The target is crossover junction endodeoxyribonuclease RuvC from Cardinium.

Target sequence: MGGKIIIGLDPGSLIMGFGIIQESAIGSAIKLIDYGILELKKYKGHMLRMRHIYLHMVGLFQKHTPDAVAIESIFYGSNVQSMLKLGRAQGVAIAAALACDMPITEYAPRKVKQAVTGNGNASKEQVAAMVGHLLNLPIPSTFLDASDALAVALCHSQQRLSSTAKPKTWSQFITAHPNRKLSVC

Starting minibinder sequence: MFVERIGQDGNTAYFLAMNAQGRLLAHYMKNDSPDVTVVEVDMDEVSTFEEAVRKALELLREAQQ

Predicted starting complex, target first:
């Protein structure tokens, strides 16, 4: 078992996304493990929804034993009530990770969009499209919350690898054959 | 895996990326469209980052026609 498992989370008070990837121990290859959403609309009341977020997150962390959890920061915006509910949902997810002794990192939405599309102002549809291409999977746009969570995981993976293997020029970094050798004399 | 901007022309931004399987991709996005156009850059045709950027821009400009 070589690579690290990363769980990305896209917090929401009505729908919460998760995405799970595994990094290669060597090189930069990434394997999709799982993704999905937690639908909370069926639970009556905000507090019951928070309970189900906690329980689901604990279950997810126990099942996959990730090496890292990455979560998107709440977006401050036009509606204070929505921001408060989203903040509580995020806080519950963070608390679940900490209770399971999972390292957790928070990423701003602009940072996540920048990481997977190159454009910090990309639309949700553009993010979903690039997540599909980056993972070589046909992720339909109808699962935008799950693709956002995968984007958070990919963002974390990119930040980790980029900071440790960032050469001055790309020629020092990238050379590959179709069989994934980095160099050939 | 990485994504890096390699150019911009008005409302269109151009990028080079490497996917999870180590394939080199180029894409462009326009601020006023939800679409992303993606093409693959054949890694056997390029040996440096500068060559990859040049090839990517060629392919993306052709795709805009």

All structures and binding outcomes here are computed predictions, not measurements.

## Round 1: F2I

Does F2I in the binder strengthen or weaken the complex?

Prediction: It weakens it, so the starting design remains the baseline. On the first strand, Ile2 still meets target Trp170, as Phe2 does, but neighbouring Val3 loses target Leu134. An aromatic ring may settle against tryptophan better than a small branched chain.

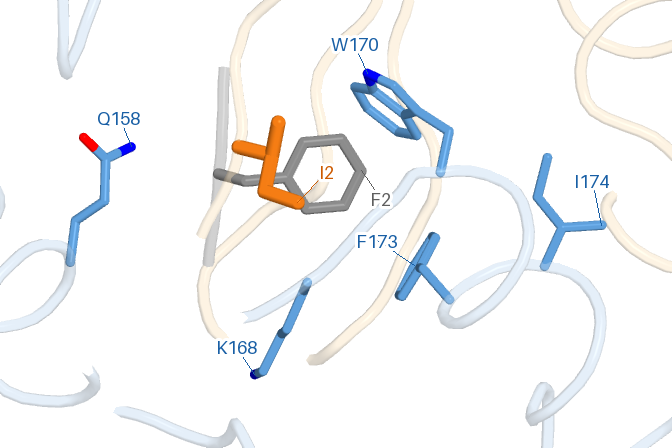
F2I near target Trp170 and Phe173, with the old side chain gray, the new one orange and target residues blue. These views use one predicted model apiece and draw its polar contacts as dashes; the text counts only contacts that most of the models share.

## Round 2: S33P and V36A

Is S33P with V36A an improvement over the baseline?

Prediction: No, it is a large step backward. In the baseline's loop, Ser33 hydrogen-bonds through its backbone to target Gln126, while Val36 rests against target Gln126, Ala129 and Met130. Proline lacks a backbone NH and alanine offers less surface, but the variant cannot be placed reliably, and either change could be responsible.

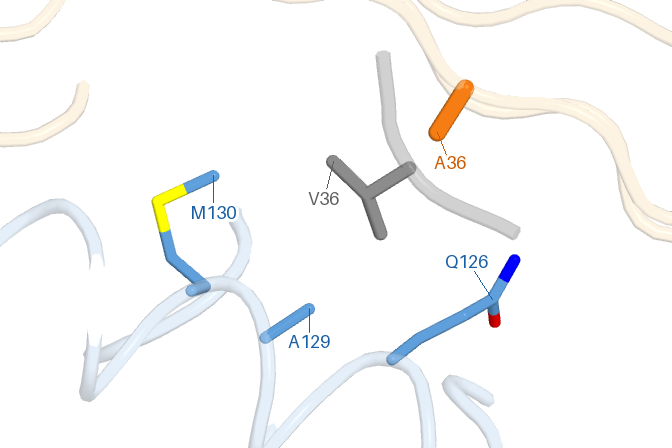
V36A with target Gln126, Ala129 and Met130.

## Round 3: G22D and V36F

What do G22D and V36F do to affinity?

Prediction: Affinity decreases, and both are dropped. Binder Gly22, on the third strand, only grazes target Arg180. Aspartate might strain a backbone suited to glycine, or phenylalanine might crowd the target helix that Val36 fits against. Without a dependable model of this complex, both remain guesses.

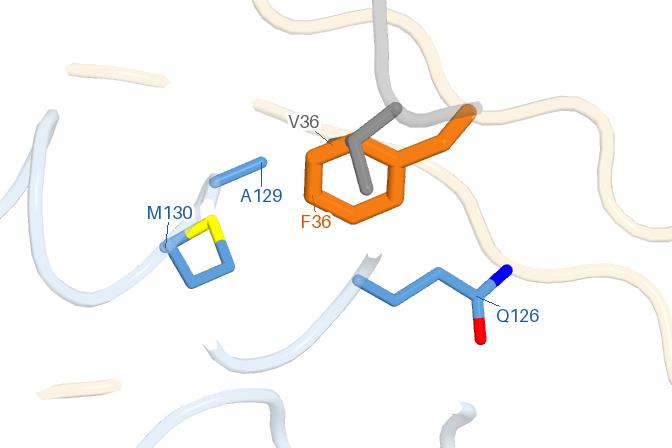
V36F with target Gln126, Ala129 and Met130.

## Round 4: H27Y

Does H27Y weaken binding?

Prediction: No, it strengthens it and becomes the baseline. At this third-strand position, both histidine and tyrosine hydrogen-bond to the backbone of target Thr117 and lie against target Met130. The partners are unchanged, so the gain may come from the larger ring fitting methionine better, or from a better-placed hydrogen bond.

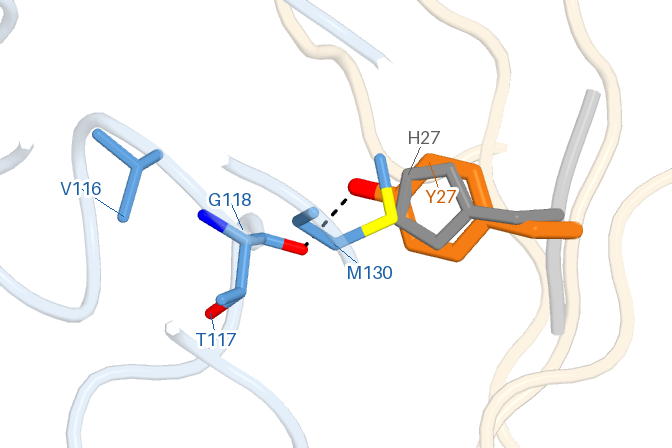
H27Y with target Thr117 and Met130.

## Round 5: P34S

How does P34S look for binding?

Prediction: Unremarkable, with binding about unchanged, so proline stays. The binder's loop residue Pro34 leans on target Glu125, whereas serine merely brushes that area. Elsewhere, binder Met18 and Met43 gain target His177 and Arg180, while binder Phe49 loses target Trp170. These differences may cancel.

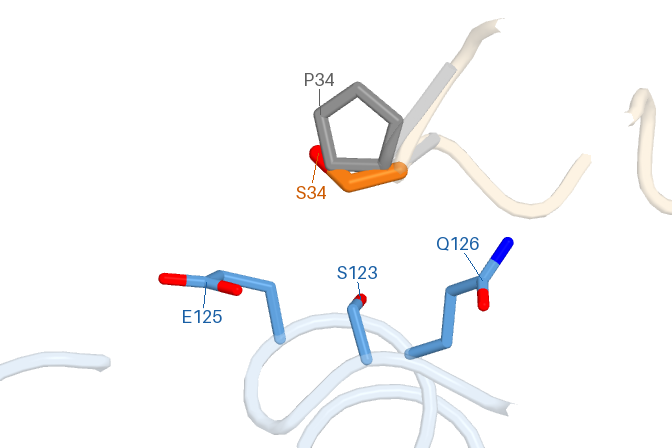
P34S with target Ser123, Glu125 and Gln126.

## Round 6: V38E

Would V38E be preferred over the baseline?

Prediction: No, the baseline binds better. Glutamate keeps valine's fourth-strand contact with target His133 and adds a hydrogen bond to it. However, the binder shifts: its Leu25 leaves target His133, and target Thr117 loses both the bond from Tyr27 and the packing of Met29. The new bond apparently cannot repay that disruption.

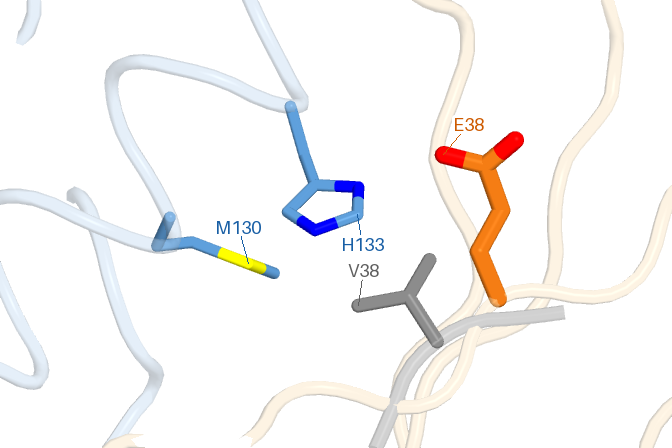
V38E with target Met130 and His133.

## Round 7: Y27L

Does Y27L strengthen or weaken the complex?

Prediction: It weakens it greatly, and tyrosine stays. Leucine's side chain cannot hydrogen-bond to target Thr117, and it sits against target His133 instead of Met130. The binder moves, bringing its own Met29 onto target Met130. Hydrophobicity alone seems insufficient at position 27.

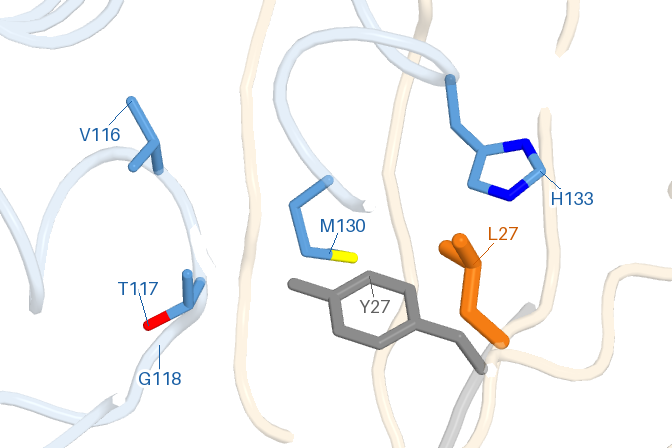
Y27L with target Thr117, Met130 and His133.

## Round 8: Q21E and Y27H

Is Q21E with Y27H an improvement?

Prediction: No, it is a step backward, and neither is kept. In a binder loop, Glu21 retains glutamine's contact with target Asn136 and adds a hydrogen bond. Binder His27 keeps tyrosine's partners. Undoing round 4 probably explains the loss, although Q21E is not tested alone.

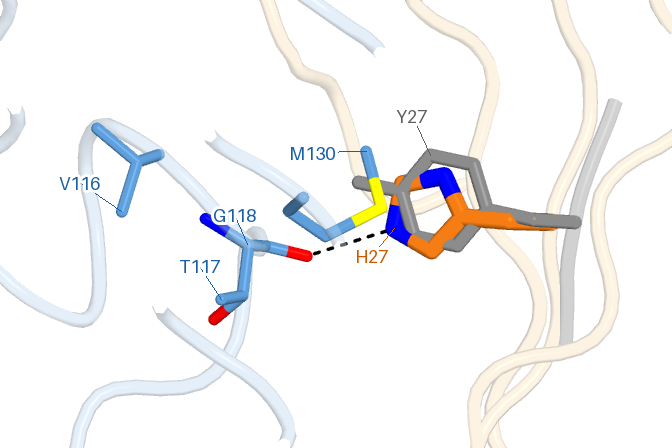
Y27H with target Thr117 and Met130.

## Round 9: N19D

What effect does N19D have on affinity?

Prediction: None discernible, so the baseline stands. Asparagine and aspartate both rest against target Leu134 from the second strand. They are nearly the same shape, suggesting that size matters more here than charge.

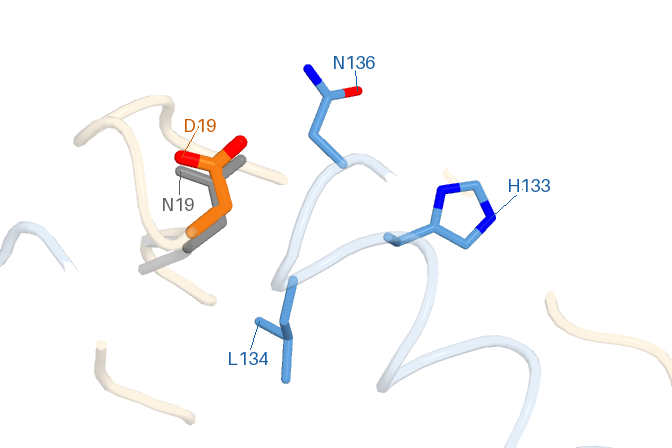
N19D with target His133, Leu134 and Asn136.

## Round 10: N19Y

Does N19Y weaken binding?

Prediction: Yes, it does, and asparagine stays. Tyrosine still touches target Leu134 and adds hydrogen bonds to the backbone of Leu134, Leu135 and Asn136. Yet binder Ala20 loses its backbone bond to target Leu134, and binder Met1 loses target Leu154. The bulky ring may displace contacts worth more than those it makes.

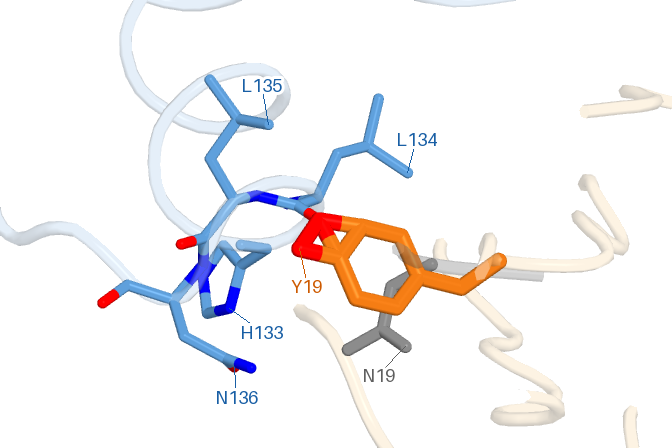
N19Y with target Leu134, Leu135 and Asn136.

## Round 11: M1W and Q21K

How do M1W and Q21K look for binding?

Prediction: Binding is about the same, and neither is kept. At the binder's N-terminus, tryptophan preserves methionine's backbone bonds to target Ser28 and contacts with Leu134 and Leu154. It also reaches target Ile30 and Gln158 and hydrogen-bonds to Ser157. Binder Lys21, like glutamine, touches target Asn136. The binder shifts and its Phe49 loses target Trp170, perhaps offsetting the additions.

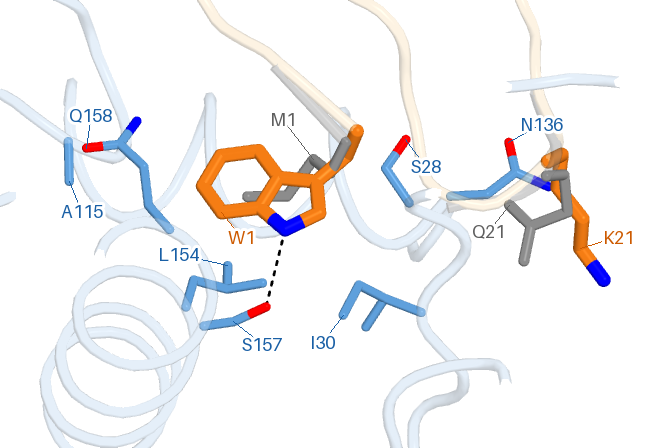
M1W and Q21K with target Ser28, Ile30, Asn136 and Leu154.

## Round 12: Y27T

Would Y27T be preferred for engaging the target?

Prediction: No, the baseline binds far better. Threonine still contacts target Met130 but loses the bond to the backbone of target Thr117. It has a hydroxyl, as tyrosine does, but is probably too short to deliver it.

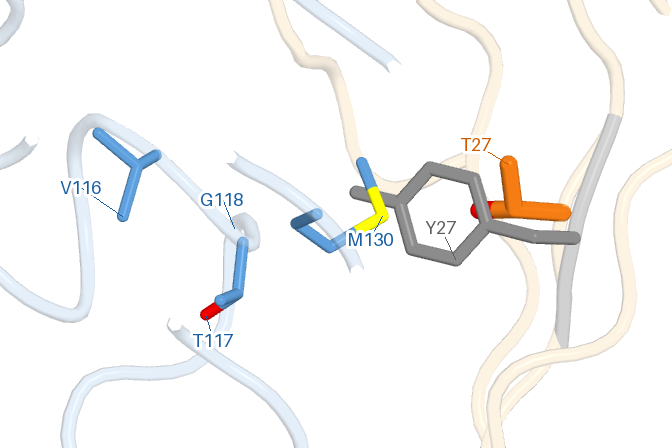
Y27T with target Thr117 and Met130.

## Round 13: D9E and Q21D

Do D9E and Q21D strengthen or weaken the complex?

Prediction: They strengthen it, and both enter the baseline. Binder Asp21 replaces glutamine's packing against target Asn136 with a hydrogen bond, a natural pairing of carboxylate and amide. Position 9, on the first strand, makes no lasting target contact before or after. Q21D is the more visible explanation, but the two effects are not separated.

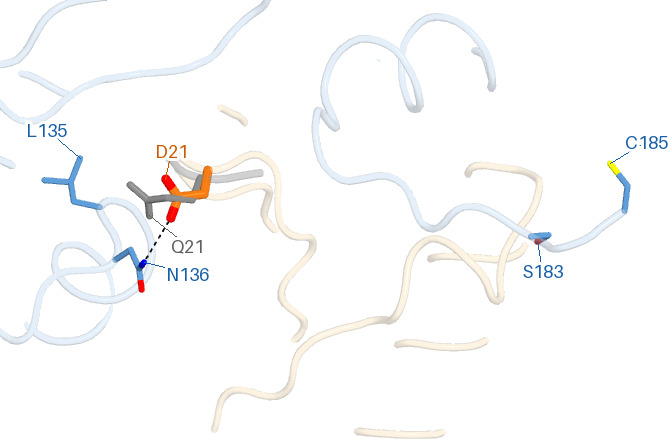
Q21D with target Leu135 and Asn136.

## Round 14: E51D

Is E51D an improvement over the baseline?

Prediction: No, it is on par, so glutamate stays. Neither side chain engages the target steadily from this spot on the binder's helix, and shortening it leaves the charge intact.

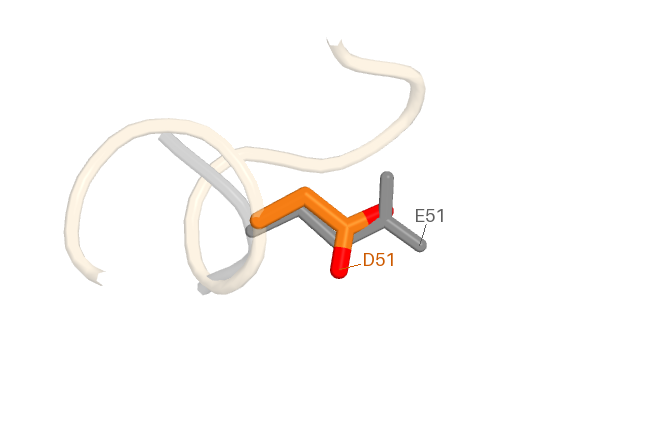
E51D, with no target residue close enough to be drawn.

## Round 15: F15G

What does F15G do to affinity?

Prediction: Affinity increases, and the change is kept. On the second strand, Phe15 lies against target Gly118, whereas glycine has no stable target contact. Elsewhere, binder Lys30 gains a backbone hydrogen bond to target Gln126, and binder Pro34 and Met43 meet target Glu125 and Trp170, respectively. Removing the ring may let the binder settle more favorably.

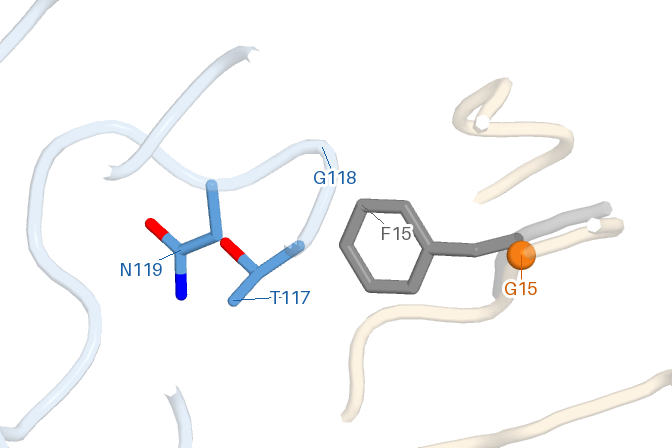
F15G with target Thr117, Gly118 and Asn119.

## The resulting design

The overall best design carries D9E, F15G, Q21D and H27Y, and is predicted to bind far better than the start.

Final sequence: MFVERIGQEGNTAYGLAMNADGRLLAYYMKNDSPDVTVVEVDMDEVSTFEEAVRKALELLREAQQ

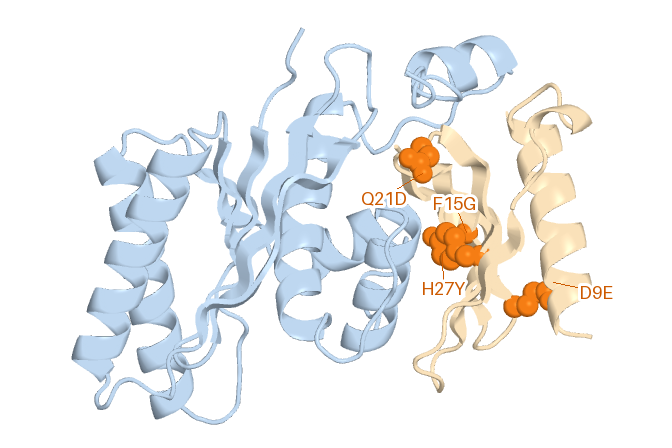
The final complex, with the target pale blue, the binder pale orange and side chains that differ from the start as orange spheres.

What, then, does this target want? The predictions most clearly favor tyrosine at binder position 27, where a ring can cover target Met130 while hydrogen-bonding to the Thr117 backbone. Histidine does less well, and leucine and threonine far worse.

They also favor keeping aromatic Phe2 near target Trp170 and Phe173, and compact, nonpolar Val38 against target His133. Binder Val36 appears worth retaining, though it is only changed alongside other positions. In the final model, binder Met1, Val3, Ala20, Leu25 and Met29 supply further nonpolar packing.

Small residues are favored elsewhere in the binder: glycine at 15, asparagine or aspartate at 19, and aspartate at 21, tested together with Glu9, facing target Asn136. The predictions argue against tyrosine at 19 and glutamate at 38, where new hydrogen bonds come at the expense of existing bonds to the target's backbone.